Client: The target is a DUF1566 domain-containing protein from an unclassified Acinetobacter, possibly just one domain of it: MKKIALIICCYFVSSSHTIYAQTCKTGAIKSTPDTNFEIIGDGSEVKDKITGLIWQRCFAGQIWNGSECIGEANQFQWLDALKETRKLGKGYRLPNAKEAMSIIEHSCIYPAFNTKIFMDGKWTQDIQLTRSIWTSTPNGEKHIYTVWSGWGKLTSTQRTTLNGVRAVRGGW

The starting minibinder is: NEEAERLAREAKEALEKLEELEKEGNIDAADELEELFSPRSIDQLGRDYPEAFQRYLKNKLASMERQ

Predicted structure:
């Protein structure tokens, strides 16, 4: 499709920029409606009122600026992902696979998250660093479950691959 | 680097397969692409061929609405 509006603004730059909009089923009942969540603290954390879990709104490596997550998300091998969550303190950890799936918006793709709640700043073409997140749940001897955020799909990969982190705490 | 070259090659292969499935009138083209290509390859399709990726997303949305 033509990108006339973007071209008019930046017409004389050679950039032909297509911006993905999150794609959602029309009229679907959301699995993660805004009303499930309570923004807490300085706005960088959110409580999921359904599960009692408290989540970081940013991916690890991003910075909360008071209103949004800025900067690029970091990637980690699995052991380093575990260490990264401990640096946050406050009882933060990797989510297990069920917890990671509990914040998936099943009516949407690219991303399959409620983007008003789980902000990662502006989508860029190179967001694959944030598209799969680690869990703490093993899948056999050498693999760990991950969530591919593009589709909201539980997958798994070797512990040495690089994936993102969204930390969680609580859940008693 | 070699990983970047591999992903670019796989994205082109995904594009060609998408176009083949579209030419055949396959209403499940996006679902078939997902069976053939990794998440990283499909994401690279979006980076390298954004207009094709929009067609892929529309096809996937239509599939989701049929379910």

Consultant: All structures and binding effects discussed here come from computation, not measurement.

Client: What does Pro50→Glu + Phe53→Met do to the binder?

Consultant: It is predicted to destabilize the complex greatly. In the parent, the best design so far, both residues sit in helix 4: Pro50 rests on the target's Thr18, and Phe53 on its Tyr20 and Tyr110. The variant has no reliable placement. Losing a flat ring against these tyrosines may be costly, though the proline changes too.

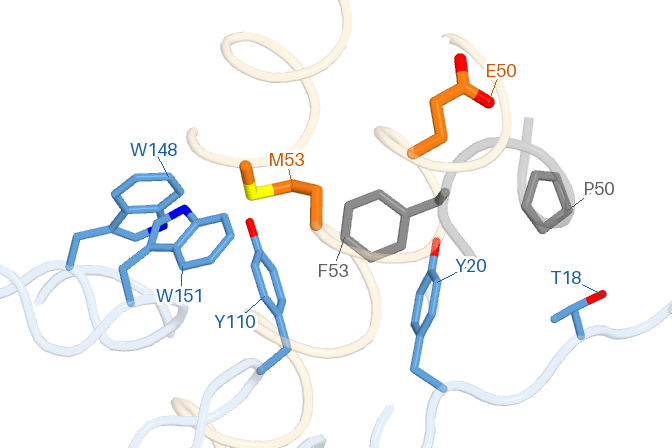
Pro50→Glu + Phe53→Met laid onto the parent's pose near target Thr18, Tyr20 and Tyr110, with old side chains gray, new ones orange and target residues blue. The close-ups each come from a single predicted structure, whose polar contacts are dashed; a bond that most other predictions lack is treated as absent in the text.

Client: How about Pro39→Asp + Arg40→Ile + Phe53→Tyr + Leu57→Ile?

Consultant: A large destabilization is predicted, and the binding geometry becomes uncertain. Pro39, in helix 3, lies against the target's Trp148, while Arg40 has no steady partner. Phe53 and Leu57 share the target's Tyr20 and Tyr110. A charged aspartate seems a poor match for a tryptophan ring, but any of these mutations could contribute.

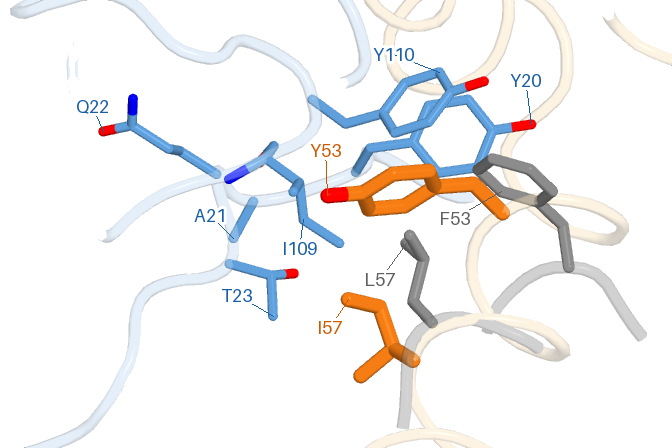
Phe53→Tyr and Leu57→Ile laid onto the parent's pose beside target Tyr20 and Tyr110.

Client: And Arg40→His + Gln44→Tyr + Gly46→Met + Phe53→Val?

Consultant: This variant is predicted to destabilize the complex, with no dependable pose. Of the replaced residues, only Phe53 touches the target consistently, and valine may be too short to cover the tyrosines. The added bulk at positions 44 and 46 in helix 3 could also interfere.

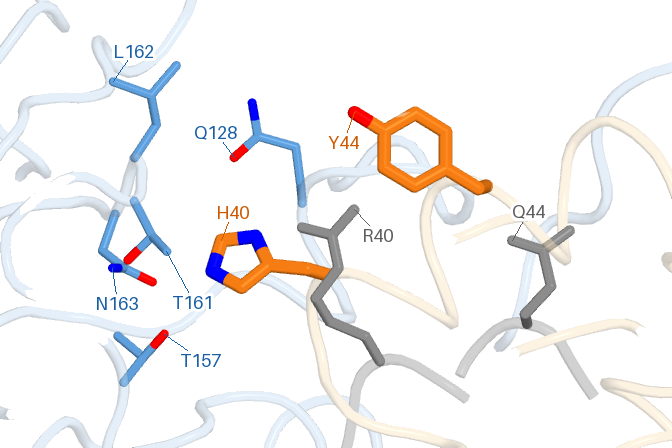
Arg40→His and Gln44→Tyr with target Gln128, Leu162 and Asn163.

Client: What happens with Asp43→Asn + Leu61→Ser?

Consultant: The pair is predicted to stabilize the complex and becomes the parent. In helix 3, Asp43 hydrogen-bonds to the target's Tyr110. Asn43 instead bonds to the backbone of target Ile127 and nestles against that residue and Trp148. A neutral amide can donate a hydrogen bond and may suit these nonpolar neighbors better than a charge.

In helix 4, Ser61 keeps only a trace of leucine's contact with target Thr23, while the binder's Met64 gains contact with Cys24. Neither mutation can take the credit alone.

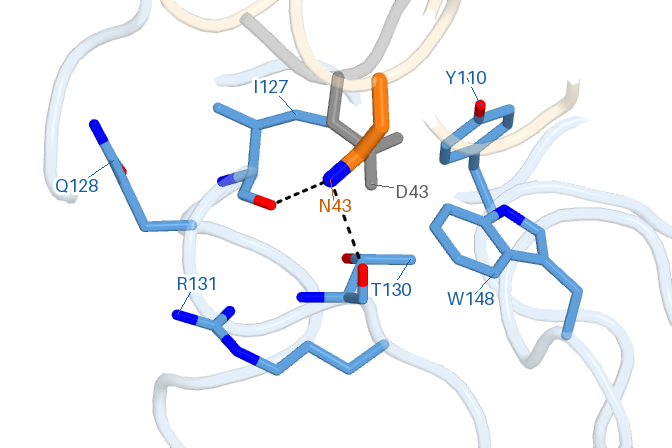
Asp43→Asn among target Tyr110, Ile127 and Trp148.

Client: What about Arg47→Phe + Gln54→Pro + Leu57→Val + Gln67→Ala?

Consultant: The prediction is a sharply destabilized complex with no settled arrangement. Arg47, in helix 3, lies against target Gln128 and bonds to its backbone, although it is near the like-charged Arg131. Phenylalanine's side chain cannot make that bond. Gln54 only grazes target Tyr20, but proline there may distort helix 4, and valine offers the tyrosines less surface than Leu57. Terminal Gln67 bonds to target Lys25 through its backbone, which alanine could in principle do too.

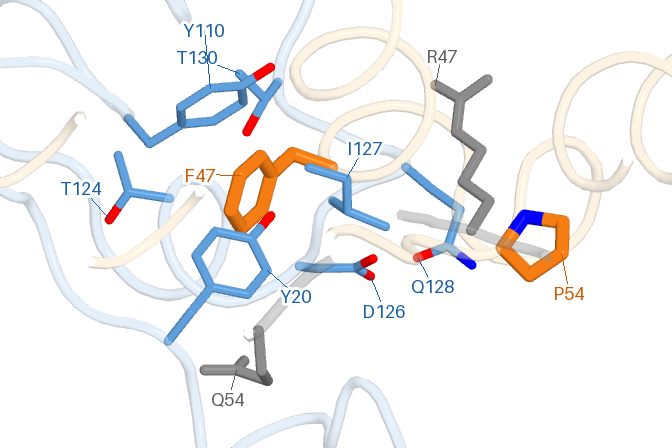
Arg47→Phe and Gln54→Pro laid onto the parent's pose near target Tyr20 and Gln128.

Client: How does Glu51→Ser + Asn59→His fare?

Consultant: It is predicted to stabilize the complex, so both mutations carry forward. Neither helix 4 position has a lasting target contact before or after. The backbone of the binder's Gly46 gains a hydrogen bond to target Tyr20, so the effect may be indirect; the mutated residues' own contacts do not explain it.

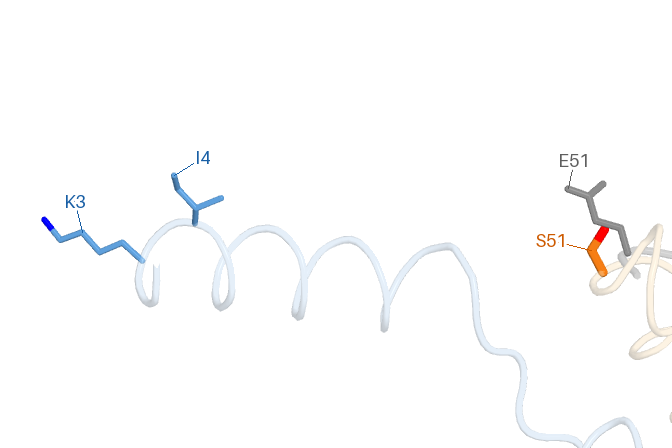
Glu51→Ser with target Lys3 and Ile4.

Client: And Arg47→Met + Tyr56→Asn?

Consultant: Together they are predicted to destabilize the complex severely, leaving the pose unresolved. In this parent, Arg47 forms a salt bridge with target Asp126 and a hydrogen bond with Thr130, and methionine replaces neither. Tyr56, in helix 4, just brushes target Tyr110 and Trp151. Losing the positive charge, the ring or both may be responsible.

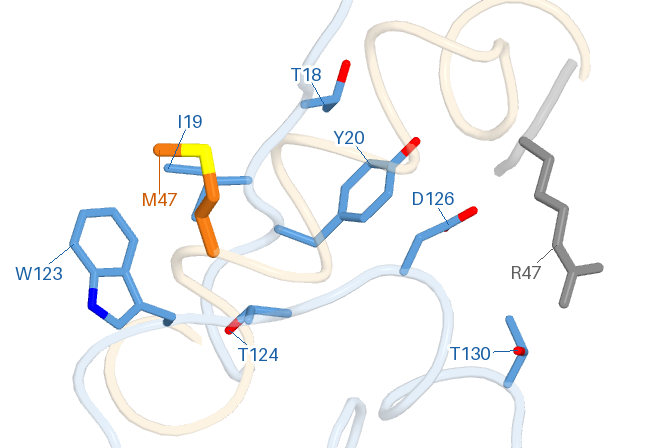
Arg47→Met laid onto the parent's pose near target Asp126 and Thr130.

Client: What comes of Ser61→Lys + Met64→Asp?

Consultant: Strong destabilization is predicted, without a trustworthy pose. Ser61 hardly reaches target Thr23, but Met64, late in helix 4, lies against Cys24 and Lys25. Short, charged aspartate probably cannot reproduce that nonpolar fit, even with a lysine nearby. The new Lys61 might also be repelled by the target's Lys25.

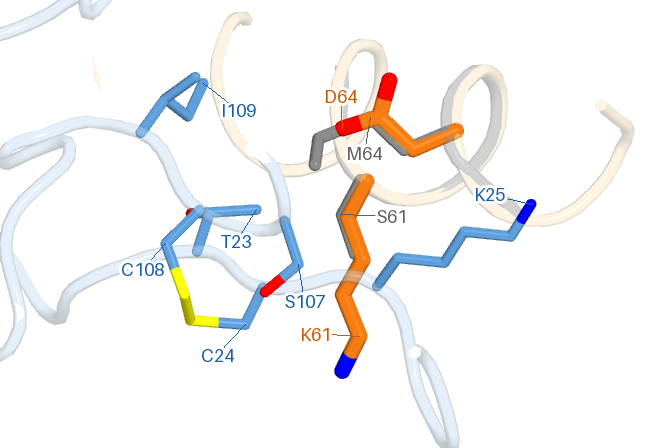
Ser61→Lys + Met64→Asp laid onto the parent's pose near target Thr23, Cys24 and Lys25.

Client: What about Arg47→Lys + Gln54→Glu + Tyr56→Phe + Leu57→Ile?

Consultant: This combination is predicted to stabilize the complex greatly and is the new parent. Lys47 gives up arginine's links to target Asp126 and Thr130 and lies along Ile127 and Gln128. Glu54 keeps glutamine's contact with Tyr20 and adds a hydrogen bond to it, as suits a carboxylate beside a phenol. Phe56 settles against Trp151, which tyrosine only skimmed. Ile57 keeps Tyr110 but leaves Tyr20.

The pose also shifts. The binder's Glu34, in helix 2, trades contact with Trp151 for a bond from its backbone to Lys153. Pro39 reaches Lys153, Arg40 bonds to Asn163, and Gly46 loses its bond to Tyr20. The gain belongs to the whole set: Leu57→Ile also appears in an earlier, unfavorable variant.

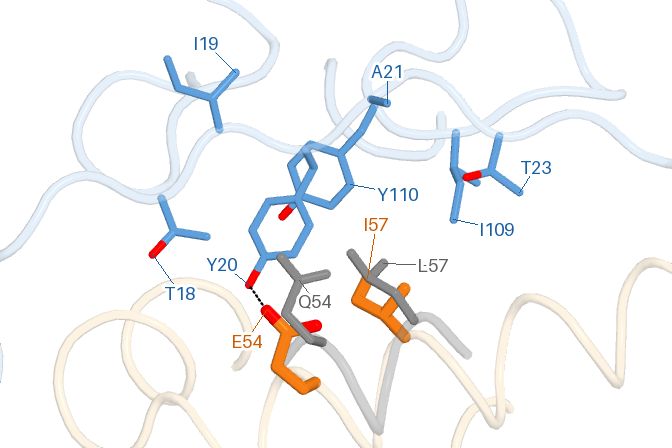
Gln54→Glu and Leu57→Ile beside target Tyr20 and Tyr110.

Client: How does Pro39→Val + Phe53→Arg + Glu54→Asp + Ile57→Met compare?

Consultant: It is predicted to destabilize the complex substantially, and no clear pose emerges. Pro39 now fits against target Trp148, Trp151, Lys153 and Thr155, and Phe53 against Tyr20, Tyr110 and Ile127. Arginine would bring charge into the latter, largely nonpolar patch. Aspartate may fall short of Tyr20, and flexible methionine may sit differently on Tyr110, but these effects cannot be separated.

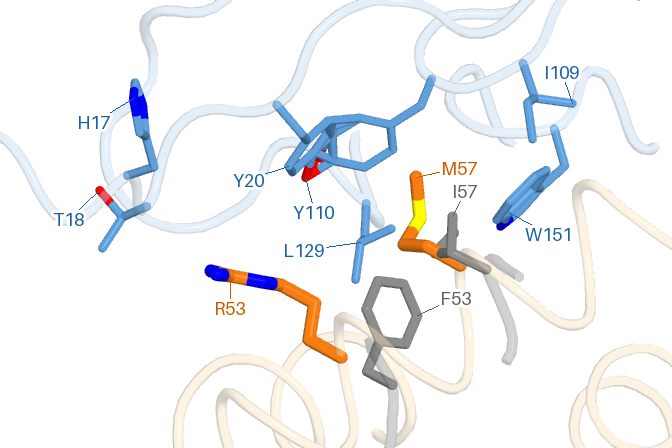
Phe53→Arg and Ile57→Met with target Tyr20 and Tyr110.

Client: And Glu65→Thr + Gln67→Trp?

Consultant: Here the complex is predicted to be heavily destabilized, with the binder's position in doubt. Glu65, at the end of helix 4, lies against target Lys25 and Thr26 and bonds to both the backbone and side chain of Thr26. Threonine probably lacks the reach for this. A bulky tryptophan might also disturb the bond from Gln67's backbone to Lys25.

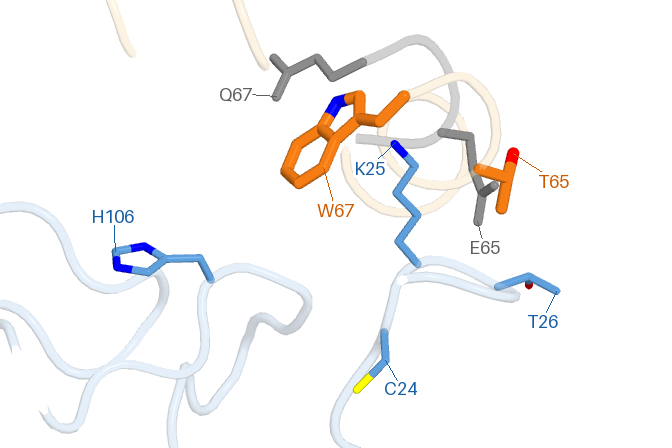
Glu65→Thr + Gln67→Trp near target Lys25 and Thr26.

Client: What does Phe56→Trp + Lys60→Thr do?

Consultant: A major destabilization is predicted, and the variant cannot be placed reliably. Phe56 and Lys60, a turn apart in helix 4, both lean on target Trp151, and Lys60 also touches Ile109. Lysine's long hydrocarbon stem offers a surface that threonine lacks, while tryptophan may be too large for phenylalanine's place.

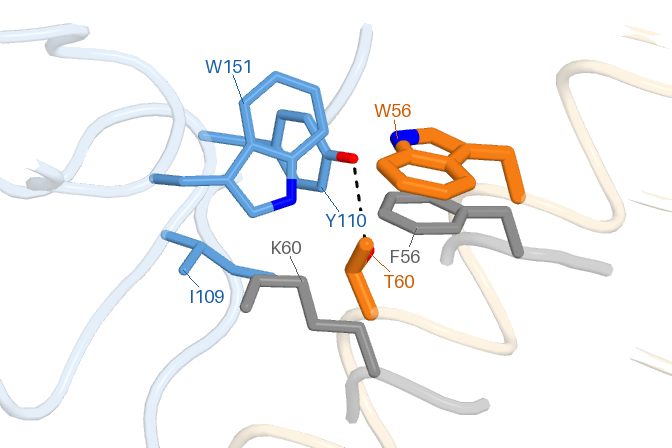
Phe56→Trp + Lys60→Thr with target Ile109 and Trp151.

Client: How about Lys47→Leu + Phe56→Trp + Ile57→Leu + Glu65→Trp?

Consultant: These are predicted to destabilize the complex by a wide margin, with no convincing pose. They alter the parent's contacts with target Ile127 and Gln128, Trp151, Tyr110 and Thr26, respectively. Tryptophan at 65 removes the carboxylate that suits Thr26, and leucine at 47 removes a positive charge. Extra hydrophobic surface does not appear to compensate.

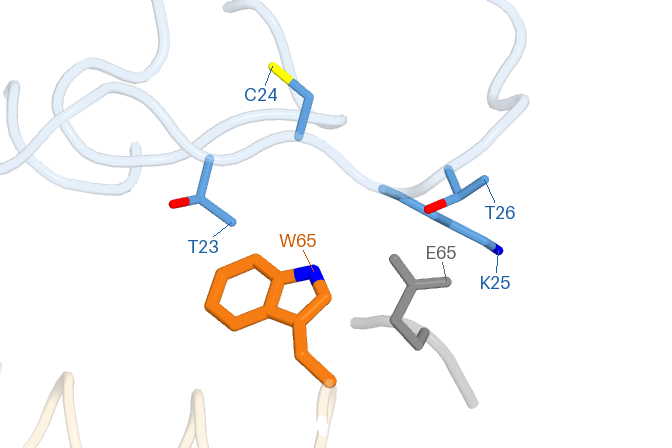
Glu65→Trp laid onto the parent's pose near target Lys25 and Thr26.

Client: What happens with Glu35→Asp + Glu54→Arg?

Consultant: The pair is predicted to destabilize the complex considerably. Position 35, in helix 2, loses only a faint contact with target Lys153. Arg54 scarcely meets Tyr20, where glutamate made both close contact and a hydrogen bond. The pose shifts, separating the binder's Ile57 from Tyr110, Lys60 from Trp151 and Met64 from Cys108. This suggests that Glu54 helps position helix 4, although it is not changed alone.

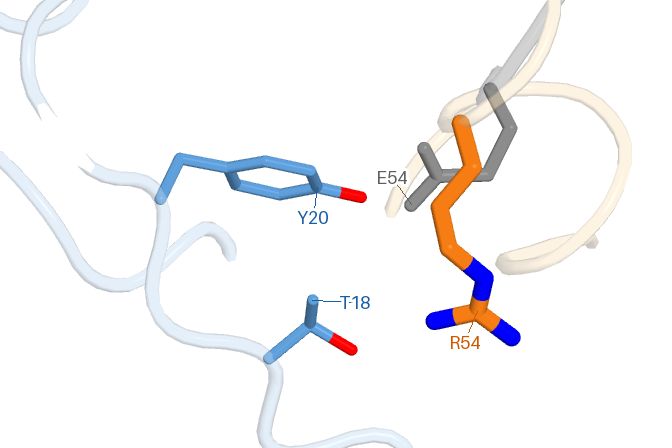
Glu54→Arg beside target Thr18 and Tyr20.

Client: And Glu34→Gln + Glu35→Gln + Pro50→Ala + Glu54→Arg?

Consultant: The predictions show a greatly destabilized complex of uncertain geometry. Glu34 bonds to target Lys153 through its backbone and Glu35 brushes it, so neutralizing them may weaken attraction to that lysine. Pro50 makes only a glancing contact with target Ser14. Arg54 again replaces the glutamate bonded to Tyr20, a plausible shared cause.

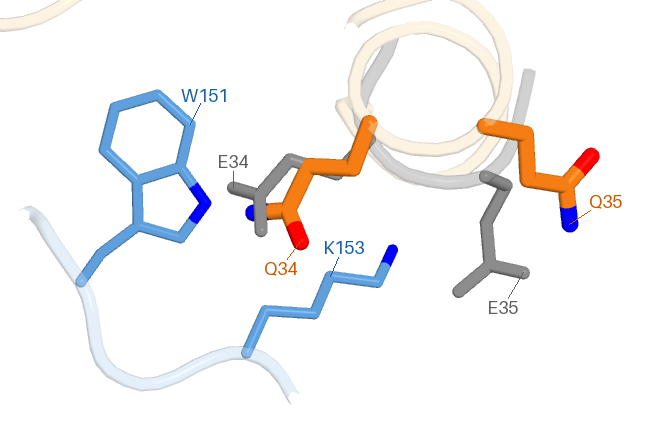
Glu34→Gln and Glu35→Gln laid onto the parent's pose near target Trp151 and Lys153.

Client: What about Lys47→Arg + Phe53→Val + Glu54→Lys + Glu65→Gly?

Consultant: This variant is predicted to destabilize the complex drastically, and its pose is undetermined. It removes the ring lying on target Tyr20, Tyr110 and Ile127, along with the glutamates bonded to Tyr20 and Thr26. Arginine at 47 is tolerated in earlier parents, so the other mutations seem likelier causes.

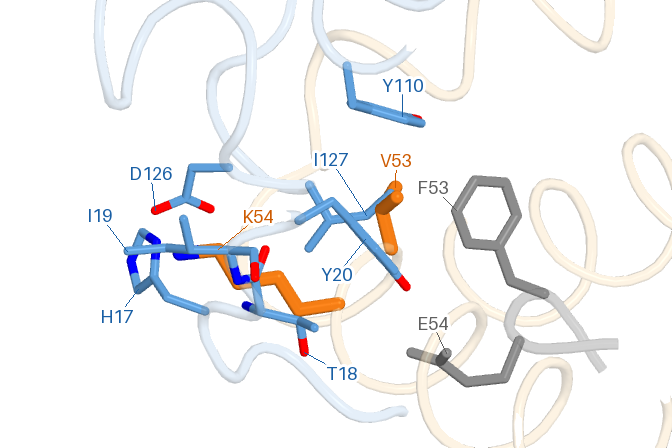
Phe53→Val and Glu54→Lys laid onto the parent's pose near target Tyr20, Tyr110 and Ile127.

Client: Which design is best overall?

Consultant: The one carrying Asp43→Asn + Arg47→Lys + Glu51→Ser + Gln54→Glu + Tyr56→Phe + Leu57→Ile + Asn59→His + Leu61→Ser. It is predicted to form a far more stable complex than the start, with a confidently modelled interface.

Its sequence is: NEEAERLAREAKEALEKLEELEKEGNIDAADELEELFSPRSINQLGKDYPSAFERFIKHKSASMERQ

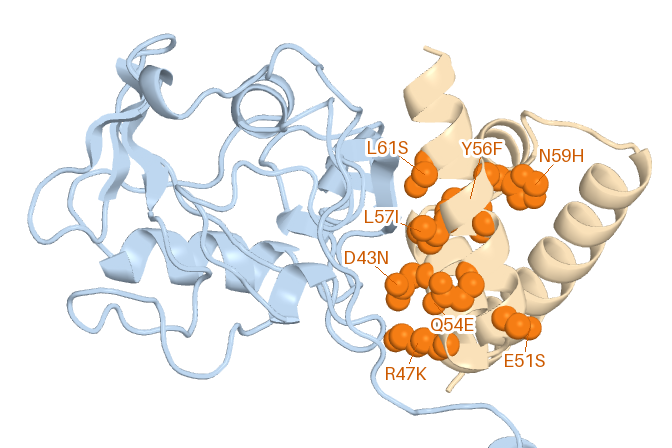
The whole final complex, with the target pale blue, the binder pale orange and side chains that differ from the start as orange spheres.

Client: So what does this target want from a binder?

Consultant: The predictions favor nonpolar surfaces on its aromatic residues, bordered by hydrogen bonds. In binder helix 4, that means Phe53 on target Tyr20 and Tyr110, Phe56 on Trp151, and Ile57 on Tyr110. Long side chains, Lys60 and Met64, cover Ile109 and its surroundings, while glutamates at 54 and 65 bond to Tyr20 and Thr26.

In helix 3, they favor compact Pro39 against the target's Trp148 and Trp151, Arg40 bonding to Leu162 and Asn163, neutral Asn43 at the Ile127 backbone, and a long, positive side chain at 47 beside Gln128.

They disfavor variants that replace Pro39 or Phe53, put a positive charge at 54 or tryptophan at 56, shorten 60 or 64, or give up Glu65. Since every variant combines mutations, each single-position preference remains an inference.